Editing an antibody Fv against the RimO TRAM domain

The target was the TRAM domain of ribosomal protein uS12 methylthiotransferase RimO from Alkaliphilus oremlandii.

Target sequence: EQKVGNVYKVLIESRTKGGNYYIGRTYMDVPDMDGVVYIVNNTKENLMNTFVDCRIQRAKDYDLFGELYT

Starting Fv, numbered sequentially along each chain: VH: EVQLVQSGAEVKKPGSSVKVSCKASGGTSSNDDVSWVRQAPGQGLEWMGVILPLIDHTDYAQKFQGRVTITADESTSTAYMELSSLRSEDTAVYYCAREPDVTGSSKNYYWGQGTLVTVSS VL: NFMLTQPHSVSESPGKTVTISCTRSSGSEKIKNVQWYQQRPGSAPTTVIYRTSNRPSGVPDRFSGSIDSSSNSASLTISGLKTEDEADYYCQSRDSSTRDRVFGGGTKLTVL

A model of the two together, with the target as the first chain:
Amino acid sequence: EQKVGNVYKVLIESRTKGGNYYIGRTYMDVPDMDGVVYIVNNTKENLMNTFVDCRIQRAKDYDLFGELYT
Amino acid sequence: EVQLVQSGAEVKKPGSSVKVSCKASGGTSSNDDVSWVRQAPGQGLEWMGVILPLIDHTDYAQKFQGRVTITADESTSTAYMELSSLRSEDTAVYYCAREPDVTGSSKNYYWGQGTLVTVSS
Amino acid sequence: NFMLTQPHSVSESPGKTVTISCTRSSGSEKIKNVQWYQQRPGSAPTTVIYRTSNRPSGVPDRFSGSIDSSSNSASLTISGLKTEDEADYYCQSRDSSTRDRVFGGGTKLTVL
Repeated sequence: EQKVGNVYKVLIESRTKGGNYYIGRTYMDVPDMDGVVYIVNNTKENLMNTFVDCRIQRAKDYDLFGELYT
Repeated sequence: EVQLVQSGAEVKKPGSSVKVSCKASGGTSSNDDVSWVRQAPGQGLEWMGVILPLIDHTDYAQKFQGRVTITADESTSTAYMELSSLRSEDTAVYYCAREPDVTGSSKNYYWGQGTLVTVSS
Repeated sequence: NFMLTQPHSVSESPGKTVTISCTRSSGSEKIKNVQWYQQRPGSAPTTVIYRTSNRPSGVPDRFSGSIDSSSNSASLTISGLKTEDEADYYCQSRDSSTRDRVFGGGTKLTVL
């Protein structure tokens, strides 16, 4: 199913080891996905444990990848 | 045509380490995720971990956390899995698998031929 | 982590249809996003179903996958069974909280 271009609300839970991405979870129903989203960390703000809006740019079998939507 | 070619079989002593390579040939994307899966003789499949090259991220199965390192070298289209502190229970065939980026039209999944690692004293 | 339970073996005659189940142990999450792998004796696995119901290129359409939410299980269905379908079949899903991927124990399919 096509999810690219959609905006999801994501709770930021952690970062990747290098810190270049946040790892979060969406509450929205994403058909046949477990809700994990990787979001480009391109701000100076610490977004840990906050809700953000994320526009999806890529999808793989398990994961969604996107950027902050403002 | 894409092939995943893994390094050859190895015989190792307990306590040592092994590093298995998985080289892609043909027109694969360097952004494909690479999973490592092992299979002990007569047993089922066991997931070890995955590298996500697009975002330079690895996830490891909890069972192997601290003993396994998965890396990738984009310049040679090669992924590596290193398992340390080897035990006899680590005797298995080790497989790599590439999982495509589904944002494209490609639906091609590839598995390496497997690498037998035997751990014995 | 959760467990995925598969029957140890199933068998069926050529030309018939077989269904292999994959049941997720109870917990806060329902089964979703299931991969299916085929492994013929002496060979590497191959992927026959991704994301529950999709076929990779080259996989015949007689292979299909589905989920039944009421029983918290996924199914691989192979219609028009051929002798070359005799293999071990594994399901896989992911624990969203740990991101561990979990394999089922495998099912040996015999084509009689």

All structures and binding effects here were predicted by computation, not measured in a lab.

Trial 1. Heavy Asn31Tyr with heavy Ile55Trp gave a large predicted loss against the starting design, which remained the parent. The backbone of Asn31 had hydrogen-bonded to target Lys60, and Ile55, in CDR-H2, had rested against target Tyr21, Tyr38 and Phe65. Tryptophan may have been too bulky for that aromatic patch, but the variant could not be placed reliably, so its contacts were unknown.

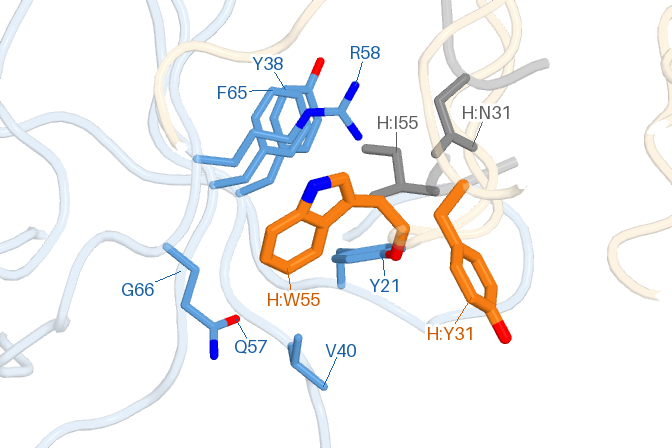
Heavy Ile55Trp and Asn31Tyr, old side chains gray and new ones orange, with target residues including Tyr21, Tyr38, Arg58 and Phe65 in blue. Throughout, dashed lines are the polar contacts of just the one model drawn; the text counts only contacts that most of the models share.

Trial 2. Combining heavy Ile55Val with light Arg51Pro, Ser93Phe and Ser96Met brought a large predicted loss. In the parent, light Arg51 formed a salt bridge with target Asp61, light Ser96 hydrogen-bonded to target Arg25, and light Ser93 only grazed target Tyr62. No dependable complex emerged. Nonpolar replacements could not supply those polar side-chain bonds, and proline may also have distorted CDR-L2.

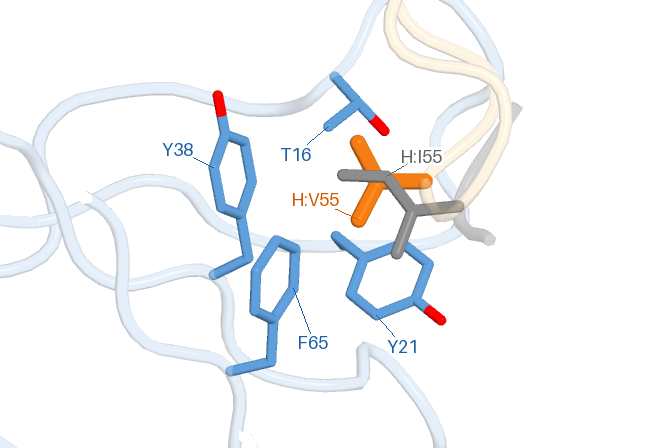
Heavy Ile55Val with target Thr16, Tyr21, Tyr38 and Phe65.

Trial 3. Heavy Tyr109Gly and light Arg99Ser also produced a large predicted loss. Tyr109, in CDR-H3, had leaned on target Asp61 and hydrogen-bonded to it, while Arg99, in CDR-L3, had lain against target Ile23 and Val36. Shrinking both probably removed support from two loops at once, although the new binding geometry was uncertain.

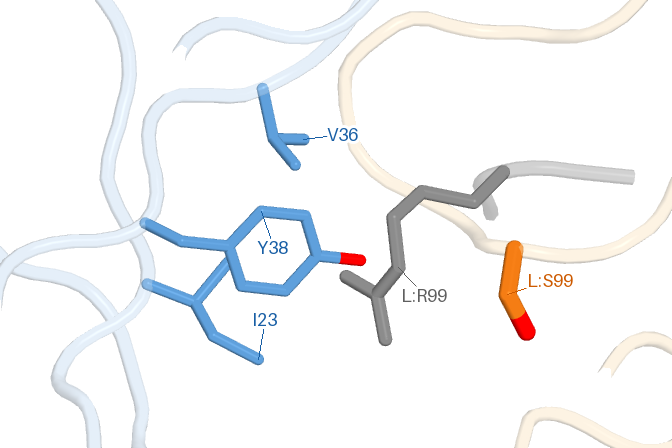
Light Arg99Ser with target Ile23, Val36 and Tyr38.

Trial 4. For heavy Ile55Leu plus light Ser96Phe, the predicted loss was large. Leucine kept a hydrophobic side chain for the target's aromatic patch but moved its branch point. Phenylalanine replaced a small polar residue that had sat beside target Arg25 and Asp34, plausibly a poor home for a greasy ring. Without a trustworthy structure, neither explanation could be checked.

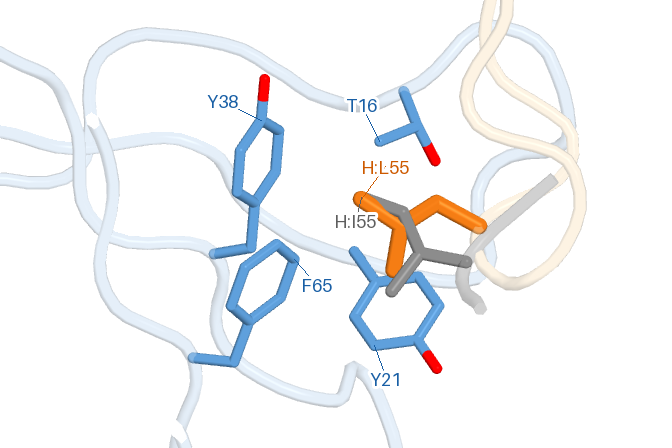
Heavy Ile55Leu with target Thr16, Tyr21, Tyr38 and Phe65.

Trial 5. Light Asn33Asp and Arg51Tyr came out as a predicted loss. Asn33, in CDR-L1, had touched target Asp32 and Tyr62 and bonded to the backbone of target Asp61, whose side chain paired with light Arg51. The variant's placement was unresolved, but adding a negative charge and removing a positive one probably suited this acidic surface poorly.

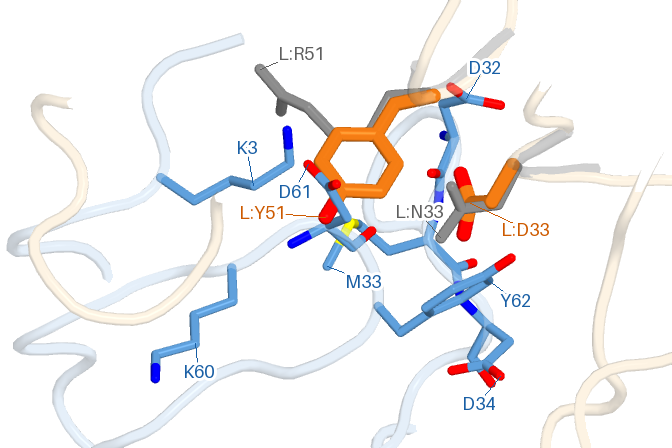
Light Arg51Tyr and Asn33Asp overlaid on the parent's pose, near target Lys3, Asp32, Asp61 and Tyr62.

Trial 6. Pairing light Lys32Tyr with light Thr52Asp led to a predicted loss. Lys32 had hydrogen-bonded to the backbone of target Met33 and lain against target Met33 and Asp34, while light Thr52 had just brushed target Asp32. The new contacts could not be established. Again, a more negative light chain facing target aspartates was a plausible cause.

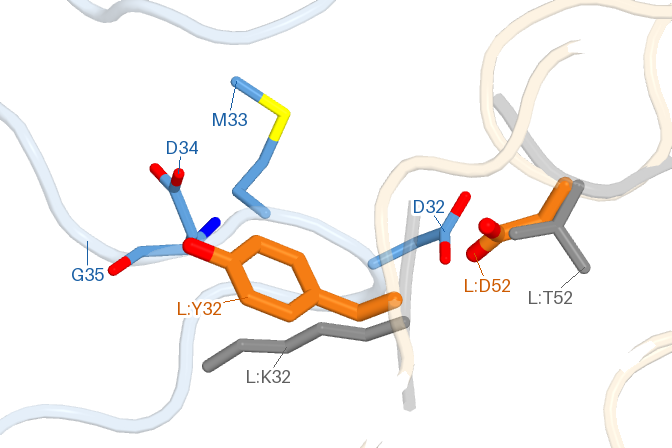
Light Lys32Tyr and Thr52Asp overlaid on the parent's pose, near target Asp32, Met33, Asp34 and Gly35.

Trial 7. Heavy Ile55Val, Val102Tyr, Thr103Ser and Tyr109His together gave a predicted gain, and this variant became the parent. Where heavy Val102 had touched only target Lys60, tyrosine spanned target Ala59 to Asp61, with a hydrogen bond to Asp61 and a backbone-to-backbone bond with Ala59. Heavy Val55 kept the aromatic contacts and added target Thr16, heavy His109 preserved the bond to target Asp61, and heavy Ser103 sat more lightly on the target than threonine had. The tyrosine's wider reach was a likely contributor, though no edit was tested alone.

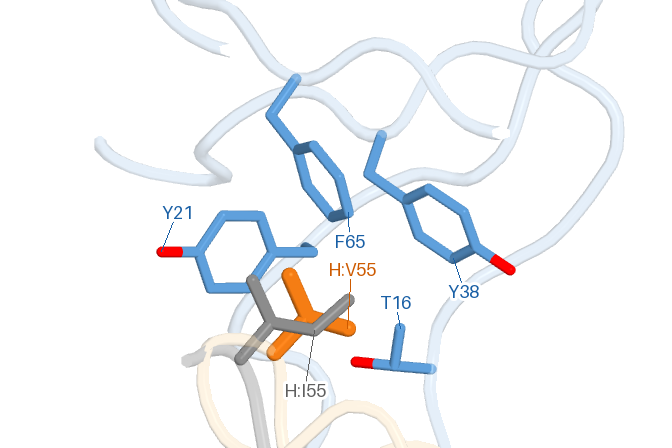
Heavy Ile55Val beside target Thr16, Tyr21, Tyr38 and Phe65.

Trial 8. With light Asn33Ser and Arg94Lys, the result was a predicted loss against the new parent. The shorter Ser33 still bonded to the backbone of target Asp61 but no longer reached target Asp32 or Met33. Light Lys94 kept arginine's salt bridge to target Asp63, but lost the one to target Asp34, the contact with Val36 and the bond to the Tyr62 backbone. Light Ser96 also lost its bonds to target Arg25, suggesting a wider loosening of CDR-L3.

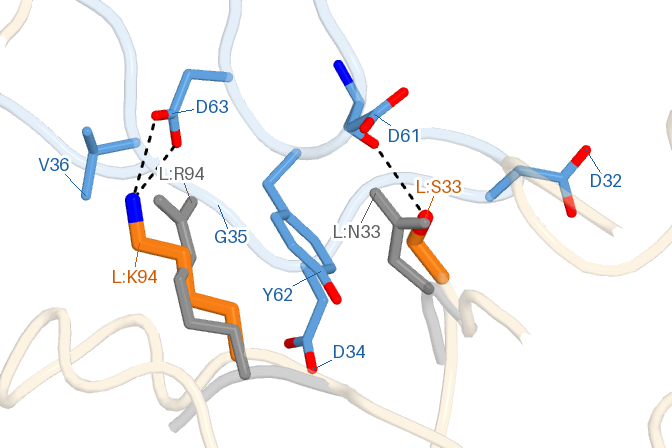
Light Asn33Ser and Arg94Lys near target Asp32, Asp34, Asp61, Tyr62 and Asp63.

Trial 9. Heavy Leu54Phe with light Arg94Asp caused a large predicted loss. Leu54 had rested on target Arg58 and Phe65, and light Arg94 had bridged target Asp34 and Asp63. An aspartate between those two acids would be expected to repel them, but there was no reliable model, and the larger phenylalanine may have contributed too.

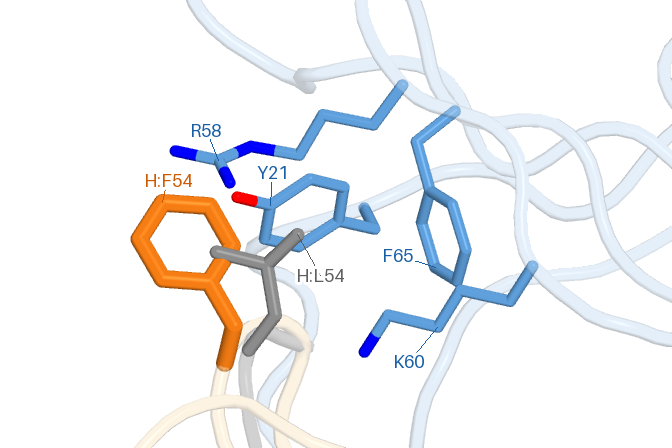
Heavy Leu54Phe overlaid on the parent's pose, with target Tyr21, Arg58, Lys60 and Phe65.

Trial 10. Heavy Leu52Phe and Leu54Glu yielded a predicted gain, and both were carried forward. Glu54 traded leucine's packing against target Arg58 and Phe65 for a salt bridge with that arginine. Heavy Phe52 stayed on target Phe65 and touched target Asp63 instead of Tyr38. Around target Lys60, a backbone hydrogen bond from heavy Glu99 appeared while that from heavy Asn31 disappeared. Matching charge to charge and ring to ring plausibly improved the fit of CDR-H2.

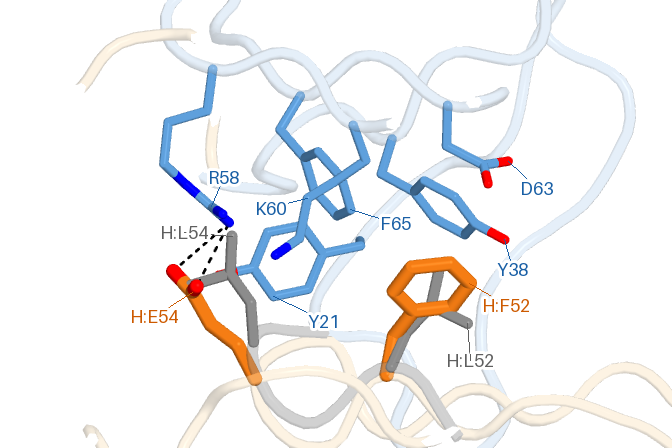
Heavy Leu52Phe and Leu54Glu near target Tyr38, Arg58, Asp63 and Phe65.

Trial 11. Heavy Val55Pro and Glu99Arg ended in a predicted loss. Locally both looked reasonable: proline kept the aromatic contacts, and arginine turned a like-charge pairing with target Asp61 into a salt bridge. However, the hydrogen bonds from heavy Glu99 to target Lys60 and Asp61 vanished. Heavy Phe52 also left target Phe65, heavy Glu54 lost its salt bridge, and heavy Tyr102 lost its backbone bond to target Ala59. These disruptions apparently outweighed the new charge pair.

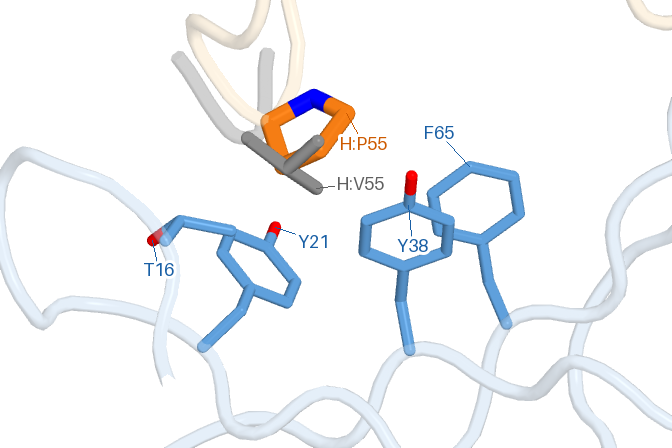
Heavy Val55Pro with target Thr16, Tyr21, Tyr38 and Phe65.

Trial 12. The neighbouring edits heavy Tyr102Leu and Ser103Tyr gave a large predicted loss. Leucine lacked the ring and hydroxyl of the residue that had covered target Ala59 to Asp61, and the new tyrosine needed much more room than the serine beside target Val4. Either could have upset CDR-H3, but the complex was too uncertain to tell.

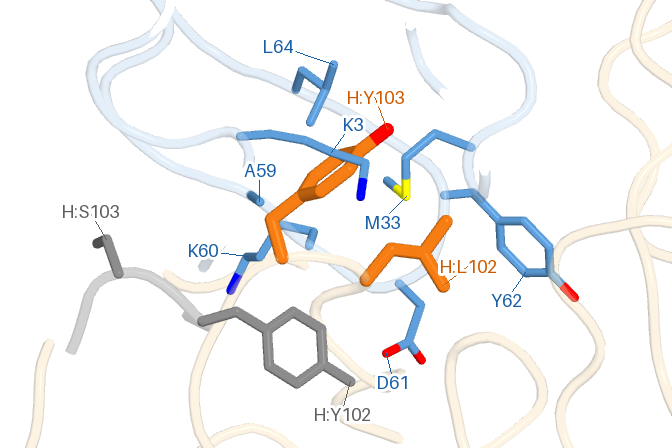
Heavy Ser103Tyr and Tyr102Leu overlaid on the parent's pose, near target Lys3, Ala59, Lys60 and Asp61.

Trial 13. Heavy Asp32Ser with light Arg94Asn brought a predicted gain and made the next parent. Asn94 gave up the salt bridges to target Asp34 and Asp63, but stayed against target Tyr62 and hydrogen-bonded to the Asp34 backbone. Heavy Asp32 had only skimmed target Lys60, and serine made no consistent contact. Nearby, however, heavy Ser30, Asn31 and Val55 gained hydrogen bonds to target Arg58, Lys60 and Thr16, respectively. The benefit may therefore have been indirect, and the arginine's salt bridges were evidently dispensable in this setting.

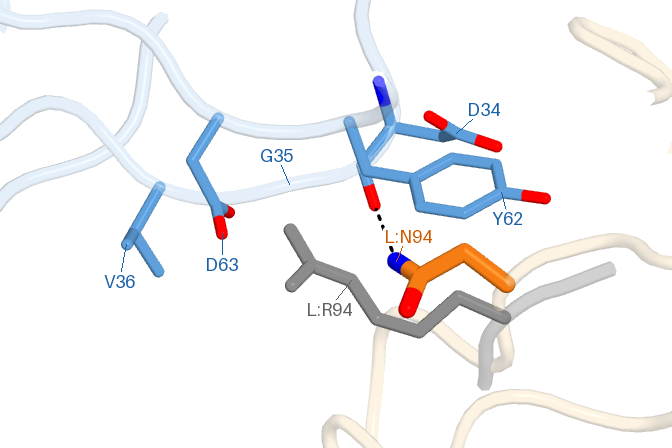
Light Arg94Asn with target Asp34, Gly35, Val36, Tyr62 and Asp63.

Trial 14. Adding heavy Ser103Met and light Ser96Asn resulted in a large predicted loss. Heavy Ser103 had touched target Val4, while light Ser96 had sat against target Asp34 with its backbone bonded to target Arg25. Both replacements were larger, so crowding was possible, though no credible structure was available to show it.

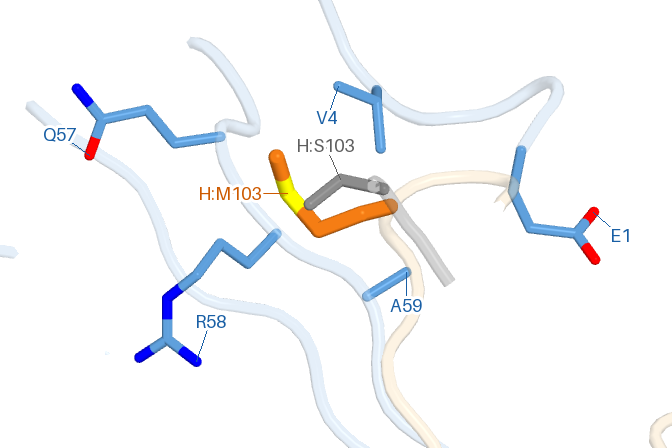
Heavy Ser103Met overlaid on the parent's pose, near target Glu1, Val4, Gln57 and Arg58.

Trial 15. Heavy His57Phe and Ser103Trp, together with light Arg51Ser and Arg101Ser, produced a large predicted loss. The two arginines had formed salt bridges with target Glu1 and Asp63, respectively, and heavy His57 had contacted target Ile23 and Tyr38. How the variant sat was unclear. Losing both positive charges could have hurt, as could putting tryptophan beside target Val4.

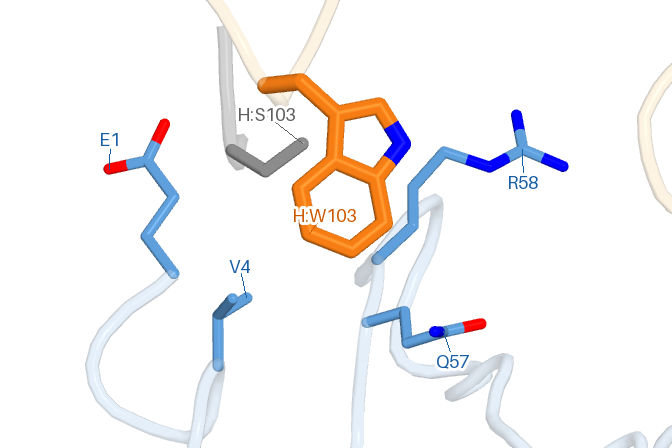
Heavy Ser103Trp with target Glu1, Val4, Gln57 and Arg58.

The best design came from trial 13 and was a large predicted gain over the start. It carried heavy Asp32Ser, Leu52Phe, Leu54Glu, Ile55Val, Val102Tyr, Thr103Ser and Tyr109His, plus light Arg94Asn.

Final Fv: VH: EVQLVQSGAEVKKPGSSVKVSCKASGGTSSNSDVSWVRQAPGQGLEWMGVIFPEVDHTDYAQKFQGRVTITADESTSTAYMELSSLRSEDTAVYYCAREPDYSGSSKNHYWGQGTLVTVSS VL: NFMLTQPHSVSESPGKTVTISCTRSSGSEKIKNVQWYQQRPGSAPTTVIYRTSNRPSGVPDRFSGSIDSSSNSASLTISGLKTEDEADYYCQSNDSSTRDRVFGGGTKLTVL

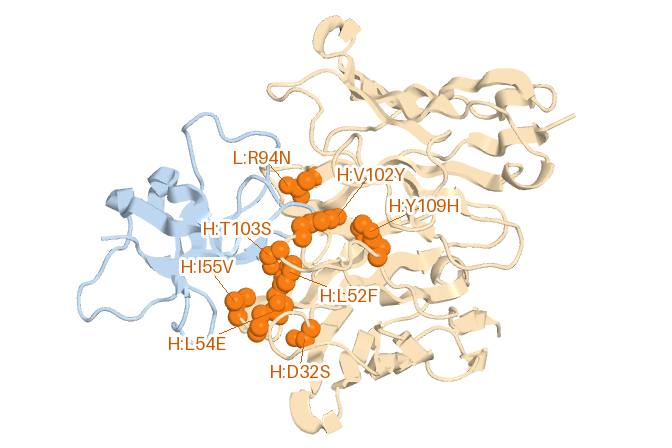
The final complex, target pale blue and binder pale orange, with side chains that differ from the start as orange spheres.

Because edits always came in groups, preferences at single positions remained inferences. The predictions favored surrounding target Arg58 to Asp63 with polar partners: acids at heavy 54 and 101 for Arg58, an acid at heavy 33 for Lys60, hydrogen-bonding rings at heavy 102 and 109 for Asp61, and arginine at light 101 for Asp63. Neutral amides at light 33, 35, 92 and 94 cradled target Tyr62. On the target's aromatic patch, they favored heavy Phe52 and a compact, branched Val55, alongside the retained His57.

The predictions also favored keeping arginine at light 51 and serine at heavy 103 and light 96. They went against bulky residues at those two serine positions, tryptophan or proline at heavy 55, and extra negative charge where the light chain faced the target's aspartates. Above all, they favored preserving the network of backbone hydrogen bonds, which appeared to matter more than any one salt bridge.